# A nanobody against an ASCH domain-containing protein

The target is an ASCH domain-containing protein from unclassified Candidatus Saccharibacteria.

Target sequence: MEEIGVESSLVEAIISGEKTVEVRLGKPRFLKIQPGDNIYIREDRYDDSVITYSLHEAAKIHIEQILYFETFDELFSAVNHESIVPKAKSEDEALQICRKFYSKKDEKEYGVVALFFSLV

Starting nanobody, numbered sequentially along the chain: QVQLVESGGGSVQAGGSLRLSCVASGDISSILIMGWFRQAPGKEREGVAALLPKSGSTYYADSVKGRFTVSLDNAKNTVYLQMNSLKPEDTALYYCAARALLRGSSGRYYVLNYWGQGTQVTVSA

The two are predicted to dock like this:
């Protein structure tokens, strides 16, 4: 069963049902994740951009569908940012949060995906 | 729909070479990524190599870097995995995989992953 790492506050949002979509670069690693799969969420905590704590199997999610976009801008115009980053006050804030992890160079290389999921 | 058909598997002595082929057919213009995965008995399926047709970029697992080469022949719609300096640890069922896009009625692009049936590679000590 595949596993993906998610920051602690977003794991809380998954468990509460506020977050129902995860976003990633369309990297080759994600060939193993497809609609119908169950995957584990690893809870990660960061200090100065370094993971200092991980809790494996913090949640289990079912992948309902995967959408592809050329850019995060297109993704956030099509998918409500509150379902991705509930604490973000705007699309721009949600974008800035994504930019901490995903560069524009990588966005151009891989495109972006929205993983729609339900809590198991 | 995308269909993937692997070939080129077989048995070889350690230090030998094999070349796997994967022919893609169907709606192949929608393919974003082609790659090779492998699964040894009792192990989880692991990524081996991948290629992005648009940029030509390639990616390899650390365990195969310098020994394996992935390449694409656009004219034949075929991705290859050249496997050199084979080790017994490379023994596995090798799968071709592709990530493709399906344009839905809403104009959104859905991601679908396709897998071949696999081809066996066996490396004797």
């Amino acid at each position: 069963m595949e596993e993906i790492g998610v920051e602690s506050s977003l794991v809380e949002a998954i468990i509460s049902g506020e977050k129902t979509v995860e976003v990633r670069l369309g990297k080759p690693r994600f060939l193993k994740i497809q609609p119908g799969d169950n995957i584990y969420i690893r809870e990660d905590r960061y200090d100065d951009s370094v993971i200092t704590y991980s809790l494996h199997e913090a949640a289990k999610i079912h992948i309902e569908q995967i959408l592809y976009f050329e850019t995060f801008d297109e993704l956030f115009s099509a998918v409500n940012h509150e379902s991705i980053v509930p604490k973000a006050k705007s699309e721009d804030e949600a974008l800035q949060i994504c930019r901490k992890f995903y560069s524009k160079k990588d966005e151009k290389e891989y495109g972006v995906v929205a993983l729609f999921f339900s809590l198991v | 729909q995308v269909q993937l058909v692997e070939s080129g598997g077989g048995s070889v002595q350690a230090g030998g070479s094999l070349r796997l082929s994967c022919v893609a057919s169907g709606d192949i213009s929608s393919i974003l990524i082609m790659g090779w995965f492998r699964q040894a008995p009792g192990k989880e399926r692991e990524g081996v190599a991948a290629l992005l047709p648009k940029s030509g970029s390639t990616y390899y697992a650390d365990s195969v870097k310098g020994r394996f080469t992935v390449s694409l022949d656009n004219a034949k719609n075929t991705v290859y995995l050249q496997m050199n300096s084979l080790k017994p640890e490379d023994t596995a069922l090798y799968y071709c995989a592709a990530r493709a896009l399906l344009r839905g009625s809403s104009g959104r692009y859905y991601v679908l992953n396709y897998w071949g049936q696999g081809t066996q590679v066996t490396v004797s000590a």

All structures and changes in binding described here are computed predictions, not laboratory measurements.

## Trial 1: N113D

Binder N113, in CDR3, rests against target L31 and hydrogen bonds to the backbone of target L31 and I33. Substituting aspartate is predicted to weaken binding greatly, and the starting design remains the current lead. No reliable pose emerges. Aspartate lacks the amide's hydrogen bond donor, and its charge probably sits poorly beside backbone carbonyls.

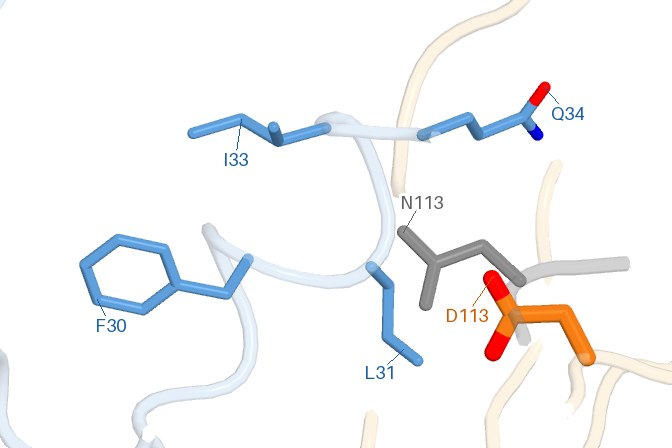
N113D, with the old side chain in gray, the new one in orange and target F30, L31, I33 and Q34 in blue. Throughout, dashed lines are the polar contacts of just the one model drawn; the discussion ignores those that don't recur across predictions.

## Trial 2: S57K, Y109W and V111D

Binder S57, in CDR2, hydrogen bonds to target E109. In CDR3, Y109 and V111 pair backbone to backbone with target Y68 and I66, respectively, and pack against that strand. The predicted effect is strongly negative, and the substitutions are dropped. The variant cannot be placed with confidence. Burying aspartate against target I66 and Y68 is one plausible cost.

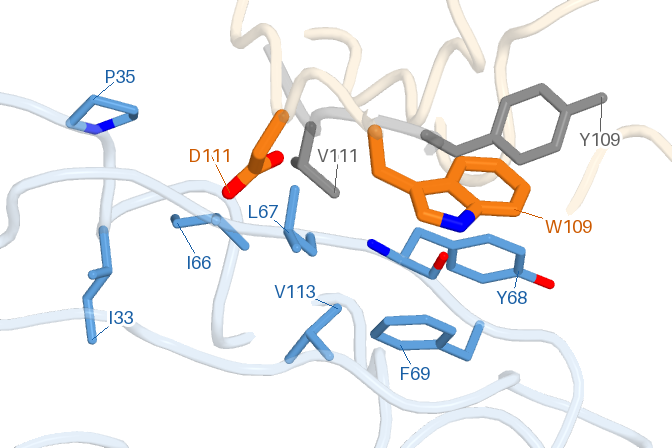
Y109W and V111D, overlaid on the current lead's pose near target I66, L67 and Y68.

## Trial 3: L32I, Y59F and Y110N

Binder L32 in CDR1 touches target Y68, binder Y59 in CDR2 hydrogen bonds to target E109 and Y110, and binder Y110 in CDR3 covers target Q65 and L67. The set is predicted to weaken binding sharply and is not kept. The pose is uncertain, but losing either the hydroxyl at 59 or the ring at 110 could matter.

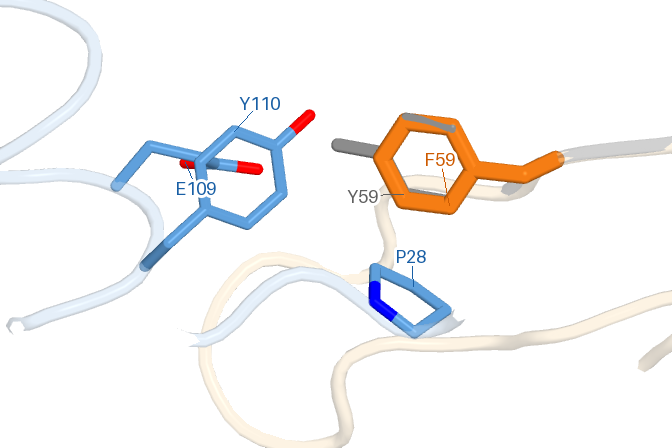
Y59F, overlaid on the current lead's pose near target P28, E109 and Y110.

## Trial 4: S57D, Y110F and N113H

Binder S57 bonds to target E109, binder Y110 lies on target Q65 and L67, and binder N113 holds the target backbone at L31 and I33. The predicted effect is again strongly negative, so the current lead stands. With no dependable pose, repulsion between the new aspartate and target E109 is only a possibility, as is crowding by histidine.

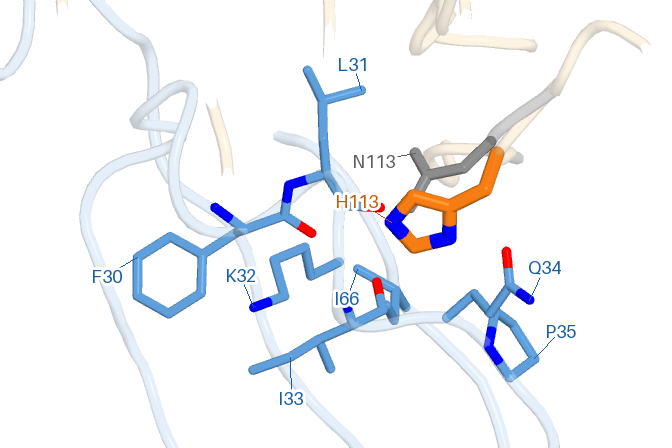
N113H, overlaid on the current lead's pose near target L31, I33 and Q34.

## Trial 5: S57R, Y109W and Y110M

These substitutions replace the serine bonded to target E109 and the CDR3 tyrosines lying along target Q65, L67 and Y68. They are predicted to weaken binding greatly and are discarded. No convincing complex forms. Arginine could in principle pair with the glutamate, but its bulk or the altered strand packing may outweigh any attraction.

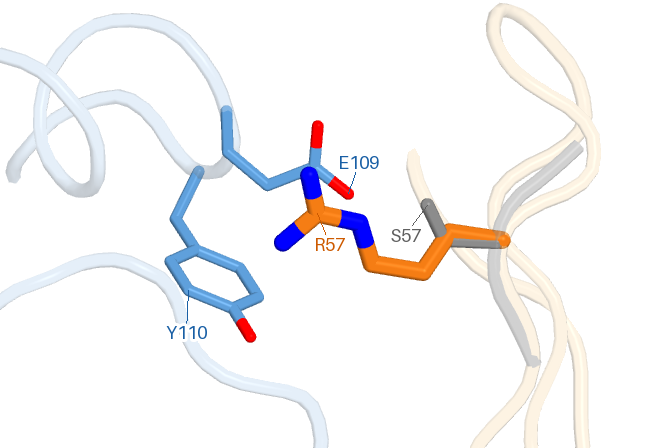
S57R, overlaid on the current lead's pose near target E109 and Y110.

## Trial 6: S57V

Here binder S57, a hydrogen bond partner of target E109, changes alone. The predicted effect is large and negative, and serine stays. Although the variant has no reliable pose, the result suggests that a small hydroxyl suits this carboxylate better than a branched, nonpolar group.

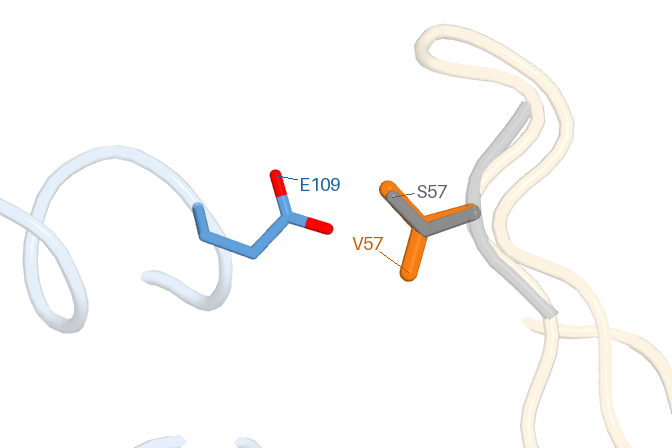
S57V, overlaid on the current lead's pose near target E109.

## Trial 7: A50K

Binder A50, in CDR2, sets its methyl group against target P28. Lysine is predicted to weaken binding severely and is rejected. Its placement is unresolved, but a charge is probably costly against the nonpolar proline, which is flanked by the positive target residues K27 and R29.

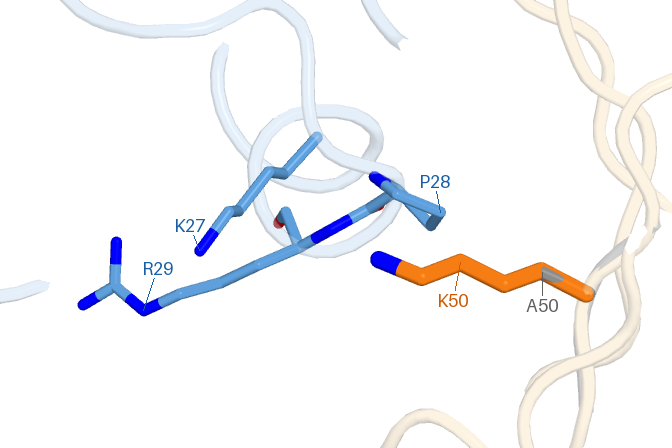
A50K, overlaid on the current lead's pose near target K27, P28 and R29.

## Trial 8: L52V

Binder L52, in CDR2, touches target P28, E109 and Y110. The predicted effect of valine is negative, so leucine is retained. Of those partners V52 keeps only target Y110, and elsewhere binder E44 approaches the like charge of target E2. The shorter side chain probably cannot span the patch.

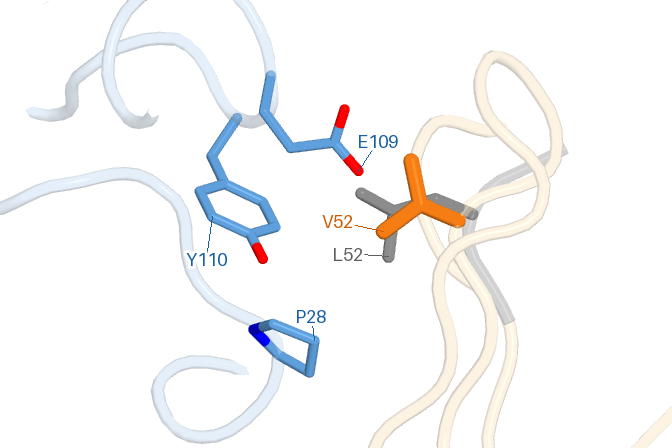
L52V beside target P28, E109 and Y110.

## Trial 9: A50F, Y59H and Y109T

Binder A50 touches target P28, binder Y59 bonds to target E109 and Y110, and binder Y109 pairs with target Y68. Together the substitutions are predicted to strengthen binding, and this variant becomes the current lead.

F50 reaches target L31 as well as P28, while H59 and T109 preserve their predecessors' contacts. Binder R99 moves its hydrogen bond from the backbone of target F30 to that of K27, and binder N113 trades a bond to target L31 for one to Q34. Fuller nonpolar packing by phenylalanine may explain the gain, though no single substitution can be credited.

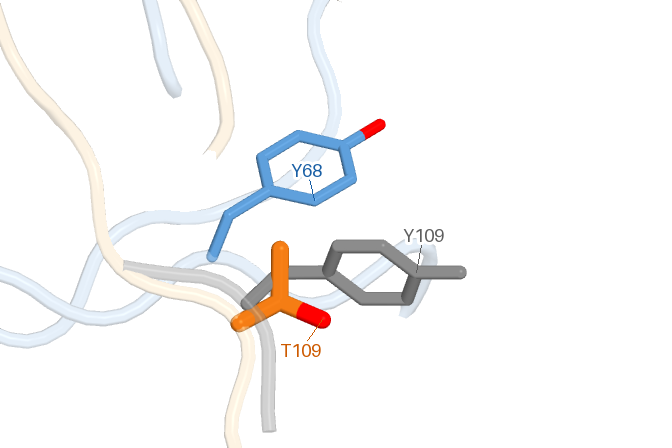
Y109T beside target Y68.

## Trial 10: L52K, T109I and Y110R

In the current lead, L52 contacts target E109 and Y110, while binder T109 and Y110 lie along target Q65, L67 and Y68. The predicted effect is strongly negative, and none of the substitutions is carried forward. No trustworthy pose results, perhaps because two packing residues become flexible cations.

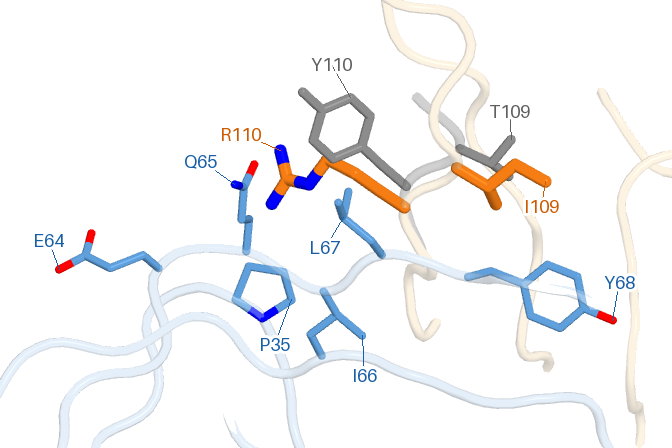
T109I and Y110R, overlaid on the current lead's pose near target Q65, L67 and Y68.

## Trial 11: S55L, S57N and Y110R

Binder S55, in CDR2, only grazes target E109, whereas S57 hydrogen bonds to it. Binder Y110 covers target Q65 and L67. This combination is predicted to weaken binding greatly and is set aside. The pose is undetermined, but disturbing the serine's bond or the tyrosine's packing could account for the loss.

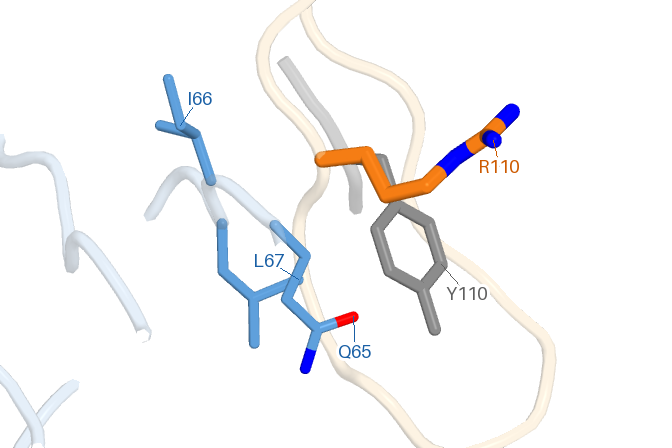
Y110R, overlaid on the current lead's pose near target Q65, I66 and L67.

## Trial 12: Y110V

Binder Y110, lying over target Q65 and L67, now changes by itself. The predicted effect is strongly negative, and tyrosine stays. The variant finds no clear docking position. Nonpolar character alone seems insufficient here, and the ring's reach and breadth may be what counts.

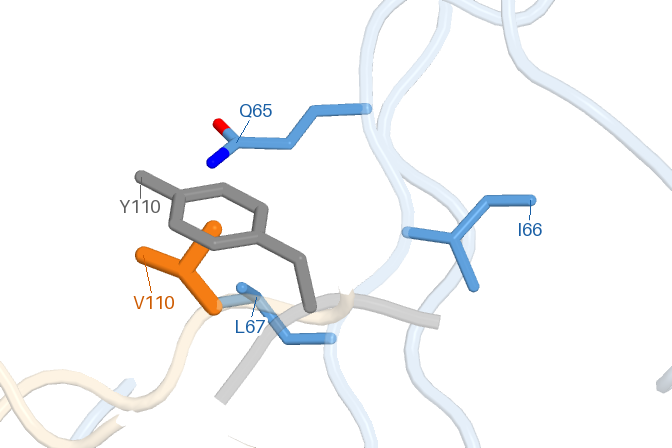
Y110V beside target Q65, I66 and L67.

## Trial 13: T109Y

Binder T109 leans on target Y68 and shares a backbone hydrogen bond with it. Returning to tyrosine is predicted to strengthen binding, and the variant becomes the current lead. Y109 keeps both interactions, and the neighboring binder R108 gains a hydrogen bond to the backbone of target A78. Backbone pairing tolerates either residue, but the ring probably packs better or helps position the loop.

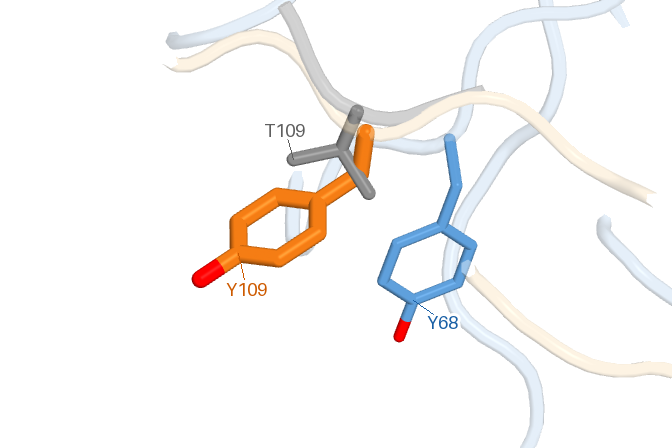
T109Y beside target Y68.

## Trial 14: R99G

Binder R99, in CDR3, hydrogen bonds to the backbone of target G26 and K27 and rests against G26 and L31. Glycine is predicted to weaken binding sharply and is not adopted. G99 makes no lasting contact, the nanobody shifts, and its framework residues F37 and R45 lose their contacts in the target's L31 and K32 patch. The arginine appears to anchor the overall orientation.

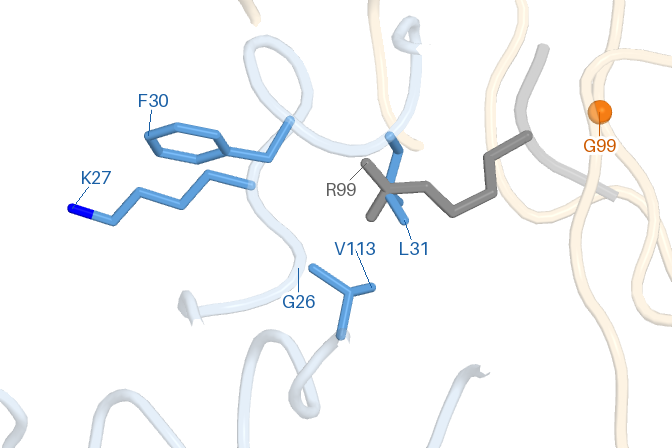
R99G beside target G26, K27, F30 and L31.

## Trial 15: L32Y, F50D and N113I

Binder L32 touches target Y68, binder F50 covers target P28 and L31, and binder N113 bonds to target F30, I33 and Q34. The predicted effect is large and negative, leaving the current lead in place. None of the new residues holds a steady contact, the pose moves, and binder H59 loses its bond to target E109. A charge on the nonpolar patch and the missing amide are both likely contributors.

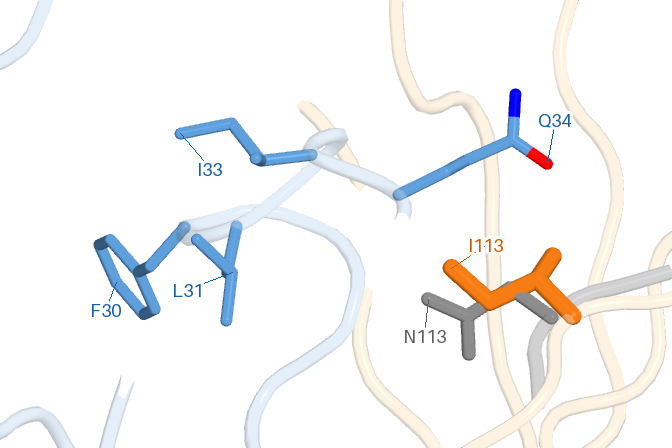
N113I beside target F30, L31, I33 and Q34.

## Trial 16: R108S

Binder R108, in CDR3, lies against target L67 and bonds to the backbone of target A78. Serine is predicted to weaken binding, so arginine is kept. S108 touches target F69 instead, while binder R99 and N113 lose their bonds to the backbone of target K27 and F30, respectively. The long side chain may steady the rest of CDR3.

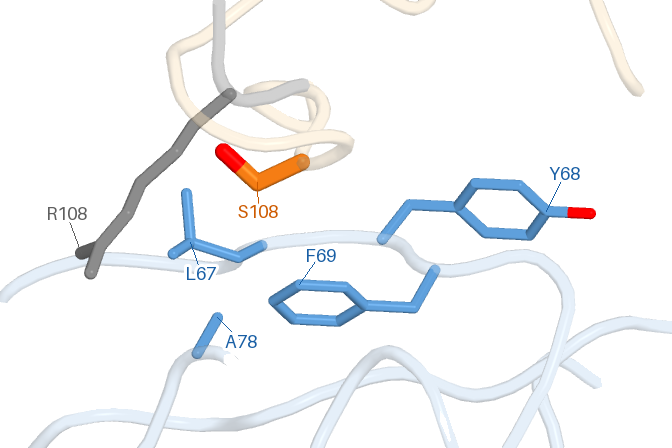
R108S beside target L67, Y68, F69 and A78.

## The resulting design: A50F and Y59H

The best design overall comes from trial 13: QVQLVESGGGSVQAGGSLRLSCVASGDISSILIMGWFRQAPGKEREGVAFLLPKSGSTHYADSVKGRFTVSLDNAKNTVYLQMNSLKPEDTALYYCAARALLRGSSGRYYVLNYWGQGTQVTVSA

It differs from the start only by A50F and Y59H. The pair is predicted to strengthen binding greatly, though their separate contributions are unknown and the modelled interface is only moderately confident.

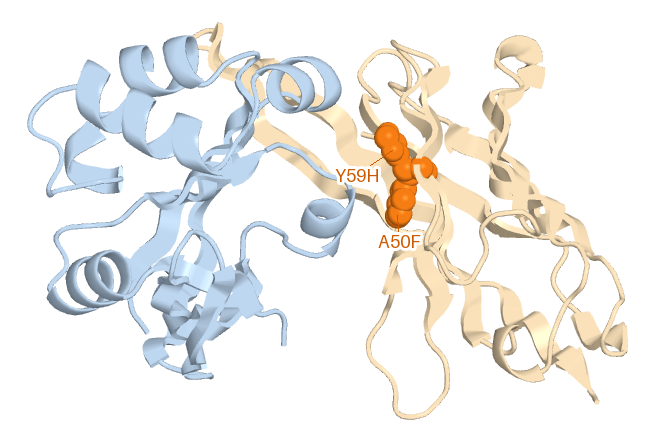
The final complex, with the target in pale blue, the binder in pale orange and the A50F and Y59H side chains as orange spheres.

## What the target wants from a binder

Along the target strand from Q65 to Y68, the predictions favor backbone pairing through binder positions 109 and 111, with tyrosines at 109 and 110 and a nonpolar valine at 111. Binder R108 extends this contact to target A78.

Around target P28 and L31, they favor nonpolar cover from binder F50 and framework F37, bordered by side chains that hydrogen bond to the target backbone: a long arginine at 99 and a neutral amide at 113. At target E109 and Y110, the favored binder residues are a small hydroxyl-bearing serine at 57, a hydrogen-bonding ring such as histidine at 59, and leucine at 52.

The predictions disfavor charge at binder position 50, aspartate at 113, valine at 57, and shortened side chains at 52, 99, 108, 109 or 110.